# Mutating a nanobody against the bacterial Rubisco small chain

The target, the small chain of a bacterial ribulose bisphosphate carboxylase: MELRTVQQGTFAFLPPLTDEQIRDQLQWILDQGYVVSVEYTDDPSPRNLFWRMWGLPMFDVKDAAAVWLEFEACRKAFPDQYIKINGYDPIRQGQAVSFVAHWPDAGR

The starting binder, a nanobody of 116 residues: QLQLVESGGGLVQAGGSMRLSCAASGSIIGYTMGWHRQAPGKQRELVAAIYGGITFYDDSVKGRFTISRDNTKNTVYLQMNSLKVEDTAVYYCARNSGESPGKLYWGQGTQVTVSS

A model of the two together, with the target as the first chain:
Amino acid sequence: MELRTVQQGTFAFLPPLTDEQIRDQLQWILDQGYVVSVEYTDDPSPRNLFWRMWGLPMFDVKDAAAVWLEFEACRKAFPDQYIKINGYDPIRQGQAVSFVAHWPDAGR
Amino acid sequence: QLQLVESGGGLVQAGGSMRLSCAASGSIIGYTMGWHRQAPGKQRELVAAIYGGITFYDDSVKGRFTISRDNTKNTVYLQMNSLKVEDTAVYYCARNSGESPGKLYWGQGTQVTVSS
């Protein structure tokens, strides 16, 4: 699974991620020195250019467990929305990785 | 407890510039500060954020907007250049709580209207 390179527009054809896979991806993102952010929406279509931000980008968070708690809080607050996790490269000032971590009604 | 007060909004023609200010009633040092906007009928969305010397910009404003801070005045700024009609929104200043996941302190907002 190429989780580290999954783009928003292609995630609809991938299986839902397990919590372990999400945690592994979070650790990898942090190991790259990227800044994690969590976004959510009820409209995941490619034409929706704006997802809502859960809190702010986590510039000062380097601990995967702390990032997981933020993601988990978002999922509990908005279980019926799509939630994506981003890794922002602060040196290049751009998103380096983005993947959907929660699908409403994914089941499997 | 923390109060955030935005100012500097108003009416501006497309292509123009405007600077928003956000005065905090307490220290902003050690916190992430952000500017969000909410256009009519749309959801509130993050536009820019700053932590120390590190900045984040949404792609729709990159190159046109600049976020900055003055720690001695507990104030955050958003310099908006090359404004477009689609930048019309209420702009909100926000600070993270530092303790509660996802919780932000919000200002009351300031209206920015860009006319063609």

The site centres on a target loop running from F50 to D60, where M53, L56, P57 and F59 offer a nonpolar surface. Target E70, in a helix, and Y88 and Q93, in strands, complete its edges. The nanobody meets the site with all three CDR loops and part of its framework.

Every structure and every effect on binding described here comes from computational prediction, not from a laboratory test. Each design mutates the parent sequence, meaning the best one so far. Numbering is sequential along each chain rather than by an antibody scheme, and residues belong to the binder unless marked as the target's.

## Design 1: G to F at position 102

In CDR3, G102 makes a backbone hydrogen bond to target E70. True or false: with F here, the binder is no longer predicted to bind as well as the parent sequence.

Prediction: True, it binds less well, and G stays. F102 keeps the hydrogen bond and rests against target M58, V61 and E70, so the contacts do not explain the decline.

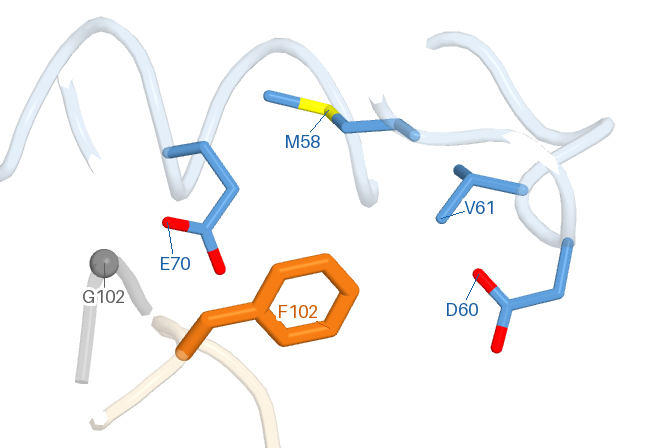
G to F at position 102, overlaid, with the old residue gray, the new one orange and target M58, D60, V61 and E70 blue. Here and below, any dashes link polar atoms that lie close in one sampled model; a bond that most other predictions lack is treated as absent in the text.

## Design 2: G to D at position 34

G34, in CDR1, only grazes target L56. True or false: D here changes modelled binding very little.

Prediction: False; binding deteriorates, and the mutation is dropped. The nanobody sits differently, and D34 finds no lasting partner. A charge may be unwelcome so close to a leucine.

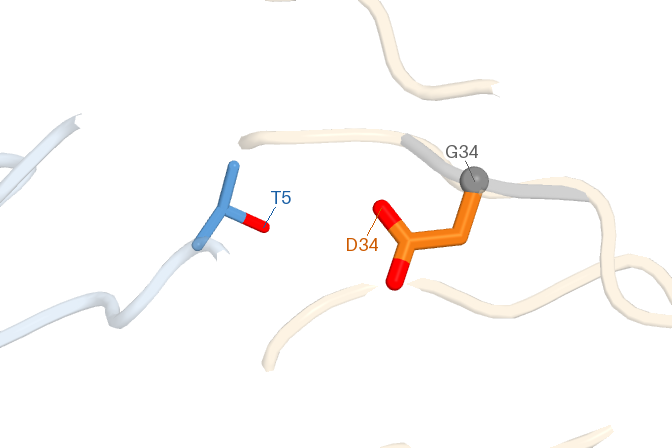
G to D at position 34, overlaid, with target T5.

## Design 3: N to L at position 96

N96, in CDR3, also just brushes target L56. Can L here be regarded as beneficial for predicted engagement of the target?

Prediction: No, it is detrimental, and N stays. The nanobody cannot be placed reliably. N96 may help shape its own loop, though no contact establishes this.

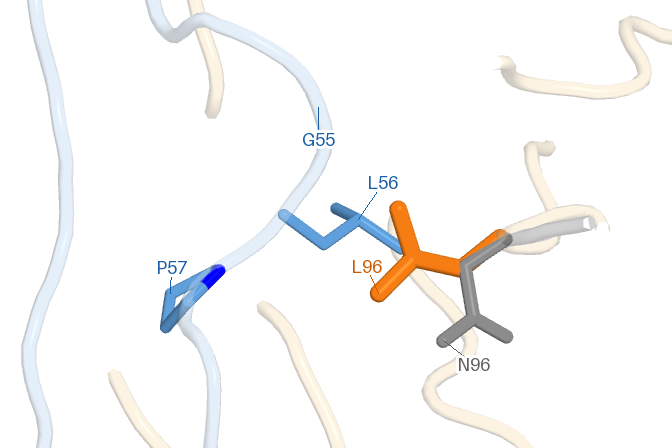
N to L at position 96, laid onto the parent's pose, with target G55, L56 and P57.

## Design 4: M to F at position 33, Y to N at 51, T to I at 55, N to T at 96

M33 and N96 skim target L56. In CDR2, Y51 lies against target F59 and D60, and the T55 backbone hydrogen-bonds to target Y88. True or false: these mutations leave predicted binding weaker than the parent's.

Prediction: True, far weaker, and none is kept. No dependable complex emerges. Losing the Y51 ring is a plausible cause, but the mutations cannot be separated.

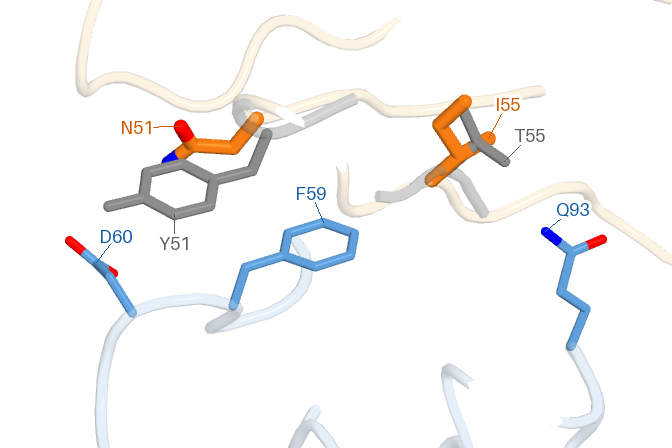
Y to N at position 51 and T to I at 55, laid onto the parent's pose, with target F59, D60 and Q93.

## Design 5: P to R at position 101

P101, in CDR3, leans on target E70 and A73. True or false: compared with the parent sequence, R here changes computed binding very little.

Prediction: False; binding improves, and this becomes the parent sequence. R101 lies along target M58, V61 and E70 and forms a salt bridge with target D60. Its long, positive side chain probably gains more than is lost with the hydrogen bond from G102 to target E70.

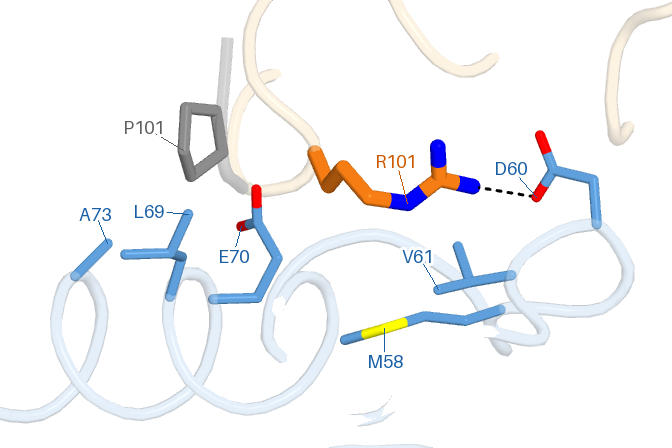
P to R at position 101, with target M58, D60, V61, E70 and A73.

## Design 6: M to F at position 33, A to Y at 49, Y to A at 51, I to E at 54

M33 grazes target L56, while A49, Y51 and I54 gather around target F59. Can these mutations be expected to benefit binding?

Prediction: No, they are highly detrimental and are discarded. The binder's placement becomes uncertain. Added bulk, a lost ring and a new charge may together spoil the nonpolar seat for target F59.

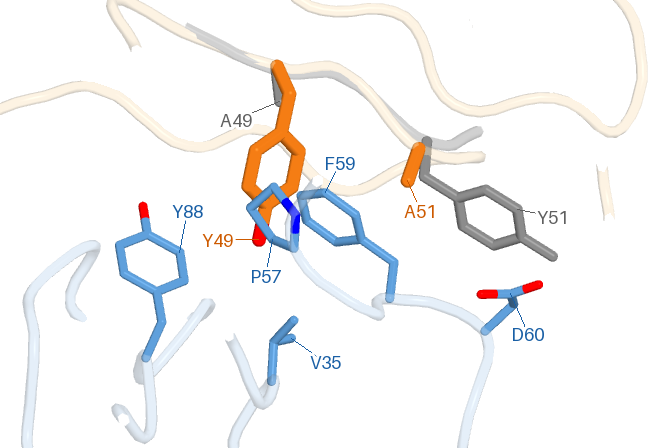
A to Y at position 49 and Y to A at 51, laid onto the parent's pose, with target P57, F59, D60 and Y88.

## Design 7: I to Y at position 54, F to P at 56, G to A at 102

I54 touches target F59, F56 touches target F59 and Y88, and G102 brushes target W54, G55 and E70. True or false: this design is expected to bind less well than the parent sequence.

Prediction: True, far less well, so the parent stands. No trustworthy arrangement is found. Proline removes an aromatic ring and constrains the backbone, making it a suspect, though it is not tested alone.

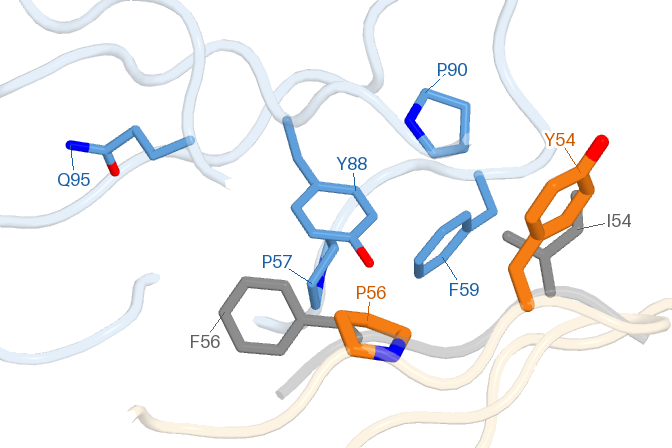
F to P at position 56 and I to Y at 54, with target P57, F59 and Y88.

## Design 8: T to K at position 55

T55 hydrogen-bonds to target Q93 and, through its backbone, to target Y88. True or false: K here makes little difference to modelled binding.

Prediction: False; binding deteriorates sharply, and the parent is unchanged. The complex is too uncertain to read. In this sequence, lysine may be unable to replace threonine's short-range polar contact.

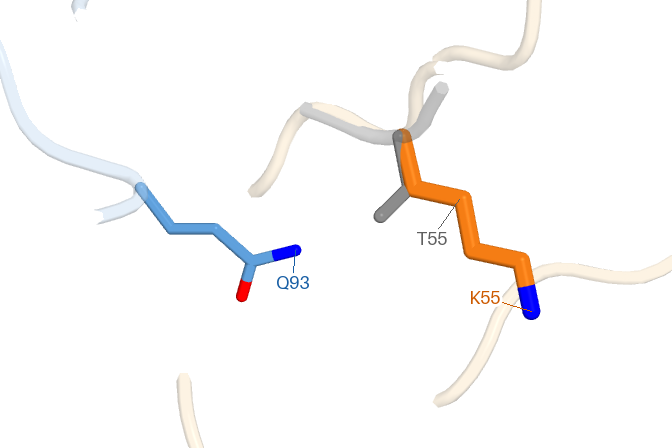
T to K at position 55, laid onto the parent's pose, with target Q93.

## Design 9: T to Y at position 55, R to N at 101, G to R at 102, L to W at 104

T55 bonds to target Y88 and Q93, and R101 pairs with target D60. G102 skims the site, and L104 covers target G55 and L56. Can this set be regarded as beneficial for predicted engagement?

Prediction: No, it is strongly detrimental and is dropped. No clear binding mode appears. Removing the salt bridge and enlarging three residues could both contribute.

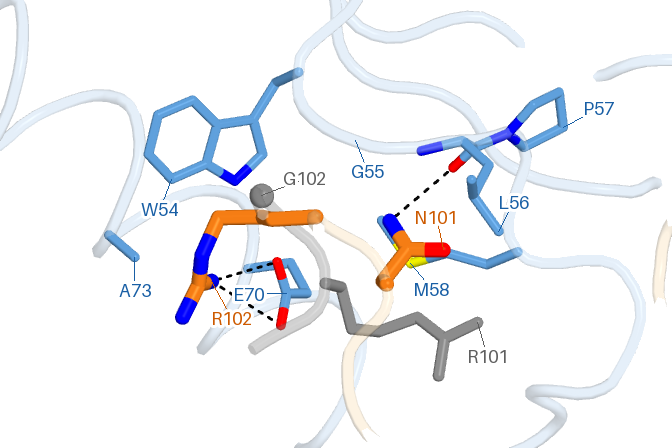
R to N at position 101 and G to R at 102, with target W54, G55, M58 and E70.

## Design 10: G to M at position 34, A to I at 49, Y to W at 51, G to Y at 102

A49 and Y51 flank target F59, whereas both glycines touch the target only lightly. True or false: with these larger residues, predicted binding falls below the parent's.

Prediction: True, and the parent stays. The nanobody moves to another surface, with I49 against target L3 and P15, and W51 against target L14, L17, Q25 and F99. The extra bulk may no longer fit the original site.

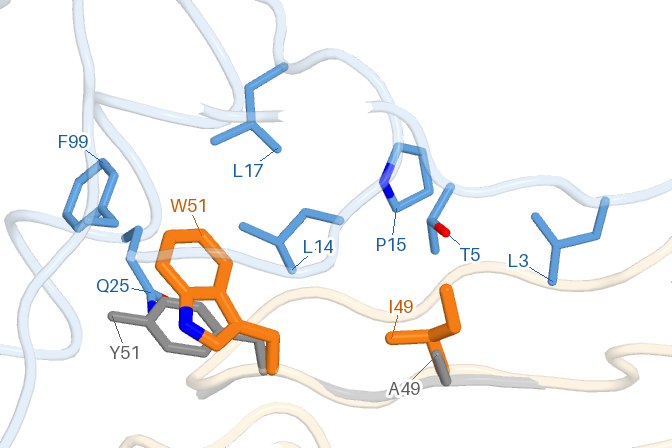
Y to W at position 51 and A to I at 49, overlaid, with target L3, L14, P15, L17, Q25 and F99.

## Design 11: G to P at position 102

G102 lies just within reach of target W54, G55 and E70. True or false: P here hardly changes computed binding.

Prediction: False; binding deteriorates greatly, and proline is rejected. The binder has no reliable placement, perhaps because CDR3 needs a backbone shape that proline forbids.

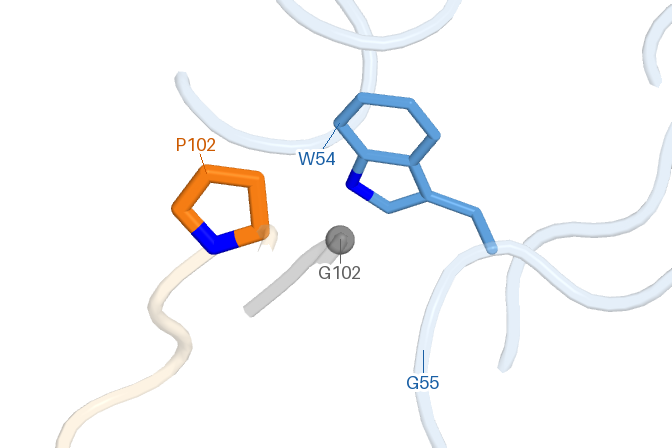
G to P at position 102, laid onto the parent's pose, with target W54 and G55.

## Design 12: L to D at position 104

L104, in CDR3, rests on target G55 and L56. Can D here be expected to help engage the target?

Prediction: No, it is very detrimental, and L stays. No convincing complex forms. Aspartate probably trades a nonpolar contact for a charge that is costly to bury.

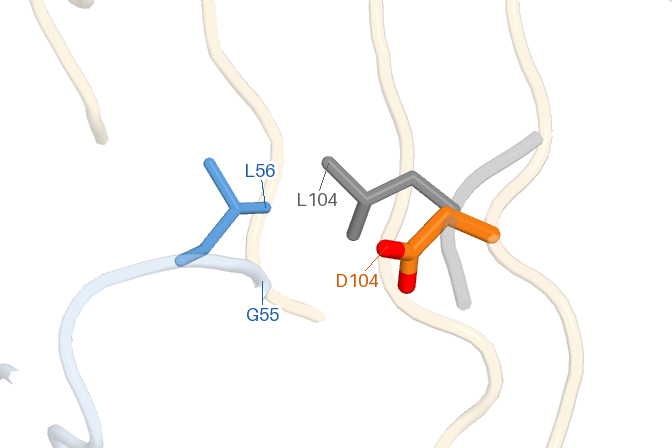
L to D at position 104, laid onto the parent's pose, with target G55 and L56.

## Design 13: T to M at position 32

T32, in CDR1, sits against target L56 and F59. True or false: with M here, modelled binding falls short of the parent's.

Prediction: True, by a wide margin, and M is dropped. The docking becomes uncertain. Methionine suits nonpolar neighbours but may be too long for this space.

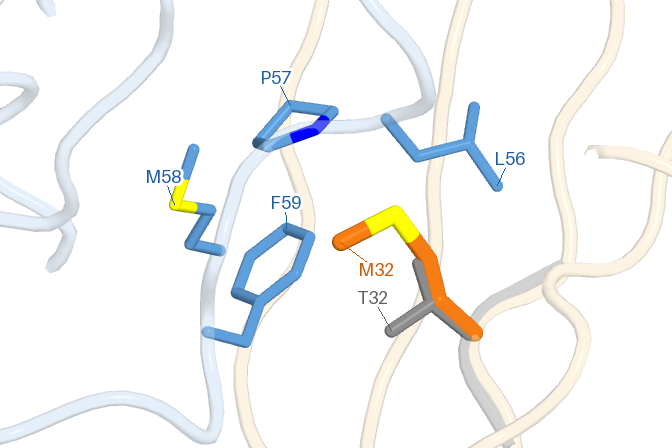
T to M at position 32, laid onto the parent's pose, with target L56, P57, M58 and F59.

## Design 14: G to D at position 30, Y to R at 31, I to L at 54, T to K at 55

G30 and Y31, in CDR1, make no lasting target contact. I54 touches target F59, and T55 bonds to target Y88 and Q93. True or false: together these mutations change predicted binding very little.

Prediction: False; binding improves, and all four enter the parent sequence. D30 and R31 remain without steady partners, L54 still meets target F59, and K55 keeps only the backbone bond to target Y88. A49 and F56 now reach target P57, and Y57 reaches target Q93, suggesting that CDR2 settles more closely. K55 alone fares badly, so its effect apparently depends on its companions.

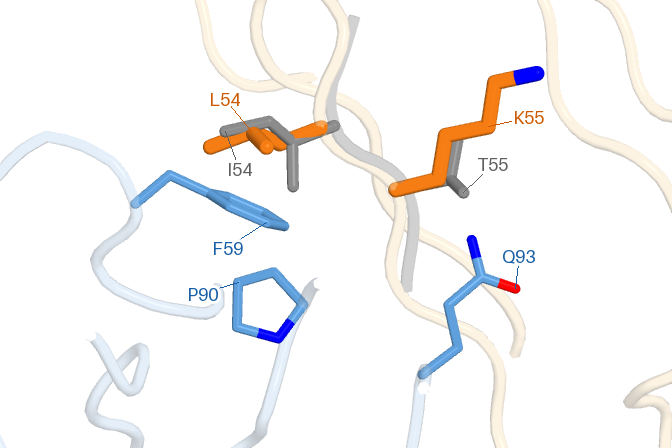
T to K at position 55 and I to L at 54, with target F59, P90 and Q93.

## Design 15: T to I at position 32, G to D at 52, G to A at 102

T32 contacts target L56 and F59, G52 in CDR2 has no steady partner, and G102 grazes target W54, G55 and E70. Can these mutations be regarded as beneficial for modelled engagement?

Prediction: Yes, they are beneficial and are carried forward. I32 keeps both neighbours, A102 settles against target W54, and D52 makes no lasting contact. Isoleucine is branched like threonine but nonpolar, and alanine adds just a methyl group. Either may tighten the fit, though no mutation is isolated.

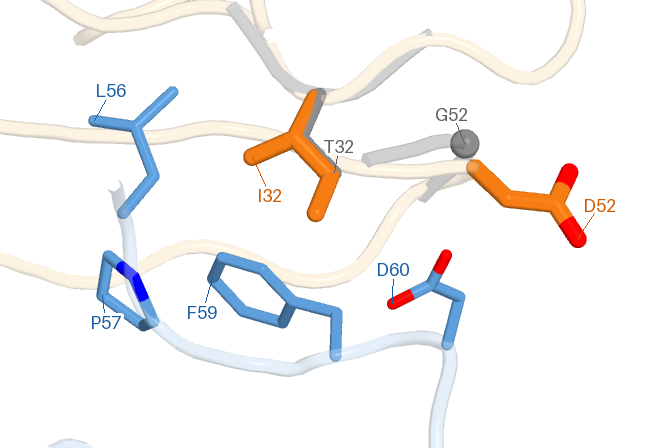
T to I at position 32 and G to D at 52, with target L56, P57, F59 and D60.

## Design 16: I to T at position 32, G to E at 98, R to P at 101, A to G at 102

I32 meets target L56 and F59, R101 pairs with target D60, and A102 touches target W54. G98, in CDR3, has no steady contact. True or false: this design is predicted to bind less well than the parent sequence.

Prediction: True, and it is set aside. T32 keeps the same neighbours, E98 finds no partner, P101 touches target A73, and G102 bonds backbone to backbone with target G55. The lost salt bridge probably matters, in line with design 5, though A49 also loses target F59.

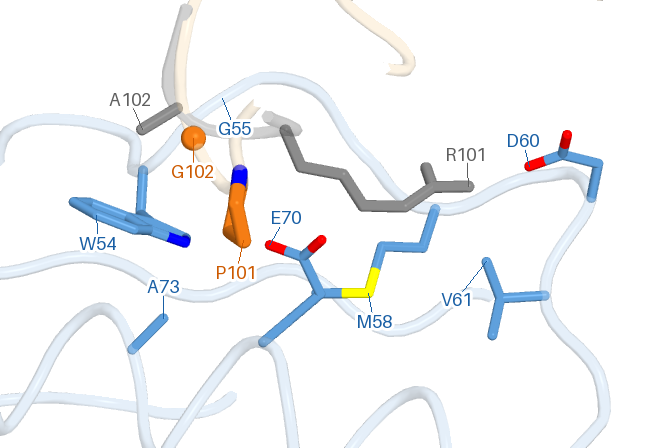
R to P at position 101 and A to G at 102, with target W54, G55, D60 and A73.

## Design 17: I to H at position 32, F to Y at 56, Y to F at 57, R to I at 101

I32 contacts target L56 and F59, F56 contacts target P57 and Y88, Y57 engages target Y88 and Q93, and R101 pairs with target D60. True or false: these mutations leave computed binding much the same.

Prediction: False; binding deteriorates, and the parent stands. H32 hydrogen-bonds to target D60 and the backbone of target P57, and both aromatic replacements keep their partners. I101 lies against target L56, M58 and E70 but cannot form a salt bridge, a loss that may outweigh the new bonds.

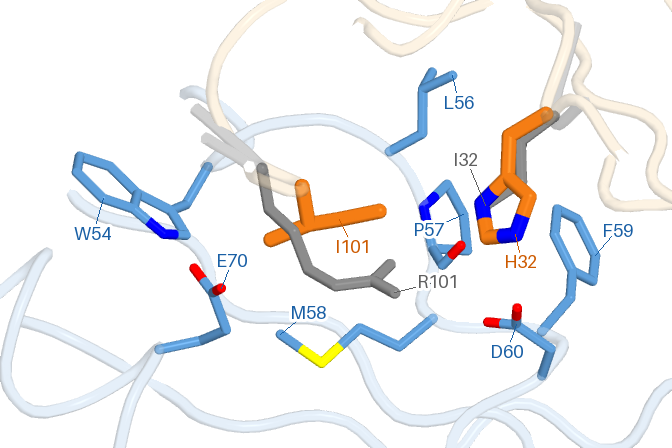
R to I at position 101 and I to H at 32, with target L56, P57, M58, D60 and E70.

## Design 18: G to V at position 34, Y to W at 51, L to M at 104

G34 brushes target L56, Y51 lies against target F59 and D60, and L104 covers target G55 and L56. Can these mutations be expected to benefit binding?

Prediction: No, they are severely detrimental and are not kept. The binder cannot be positioned with confidence. Crowding near target L56 and F59 is one possible cause.

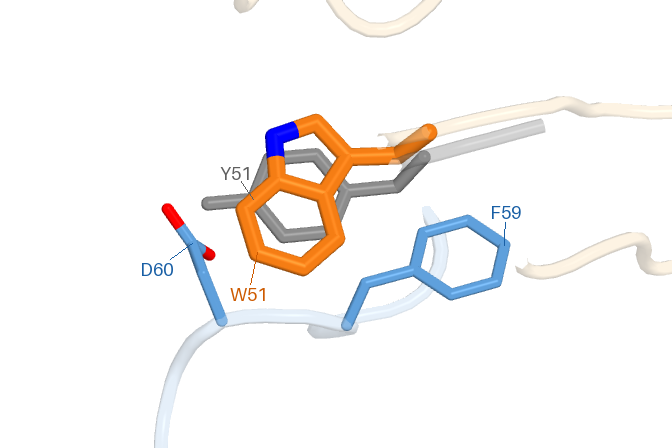
Y to W at position 51, with target F59 and D60.

## What does this target want from a binder?

The best sequence is design 15, predicted to bind far better than the start, with a confidently modelled interface: QLQLVESGGGLVQAGGSMRLSCAASGSIIDRIMGWHRQAPGKQRELVAAIYDGLKFYDDSVKGRFTISRDNTKNTVYLQMNSLKVEDTAVYYCARNSGESRAKLYWGQGTQVTVSS

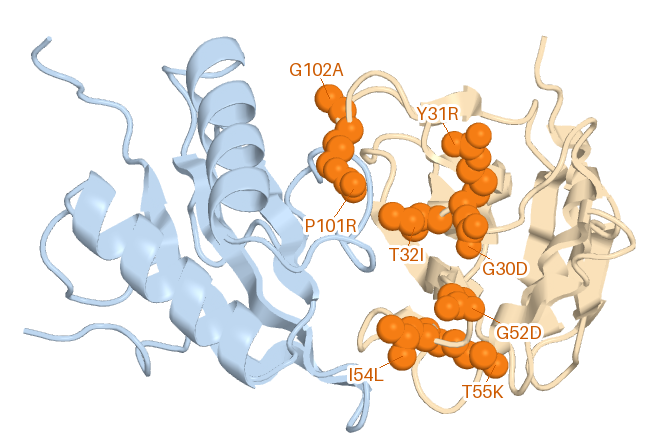
The final complex, with the target pale blue, the binder pale orange and side chains that differ from the start as orange spheres.

This sequence carries D30, R31, I32, D52, L54, K55, R101 and A102. Only R101 shows its predicted benefit alone, so the clearest preference is for a long, positive side chain at position 101 that reaches target D60.

The predictions also favor a close, largely nonpolar fit around target L56, P57 and F59: branched I32, small A49, aromatic Y51 and F56, and aliphatic L46, L54 and L104. Around this core, Q43 hydrogen-bonds to target R52, the Y57 backbone to target Y88, and K62 to the backbone of target Q93. Positions 34 and 102 fare best when small.

The predictions disfavor D at position 34 or 104, M at 32, L at 96, F or P at 102, and K at 55 on its own. Every design that replaces Y51 or R101 also fares worse, although always alongside other mutations.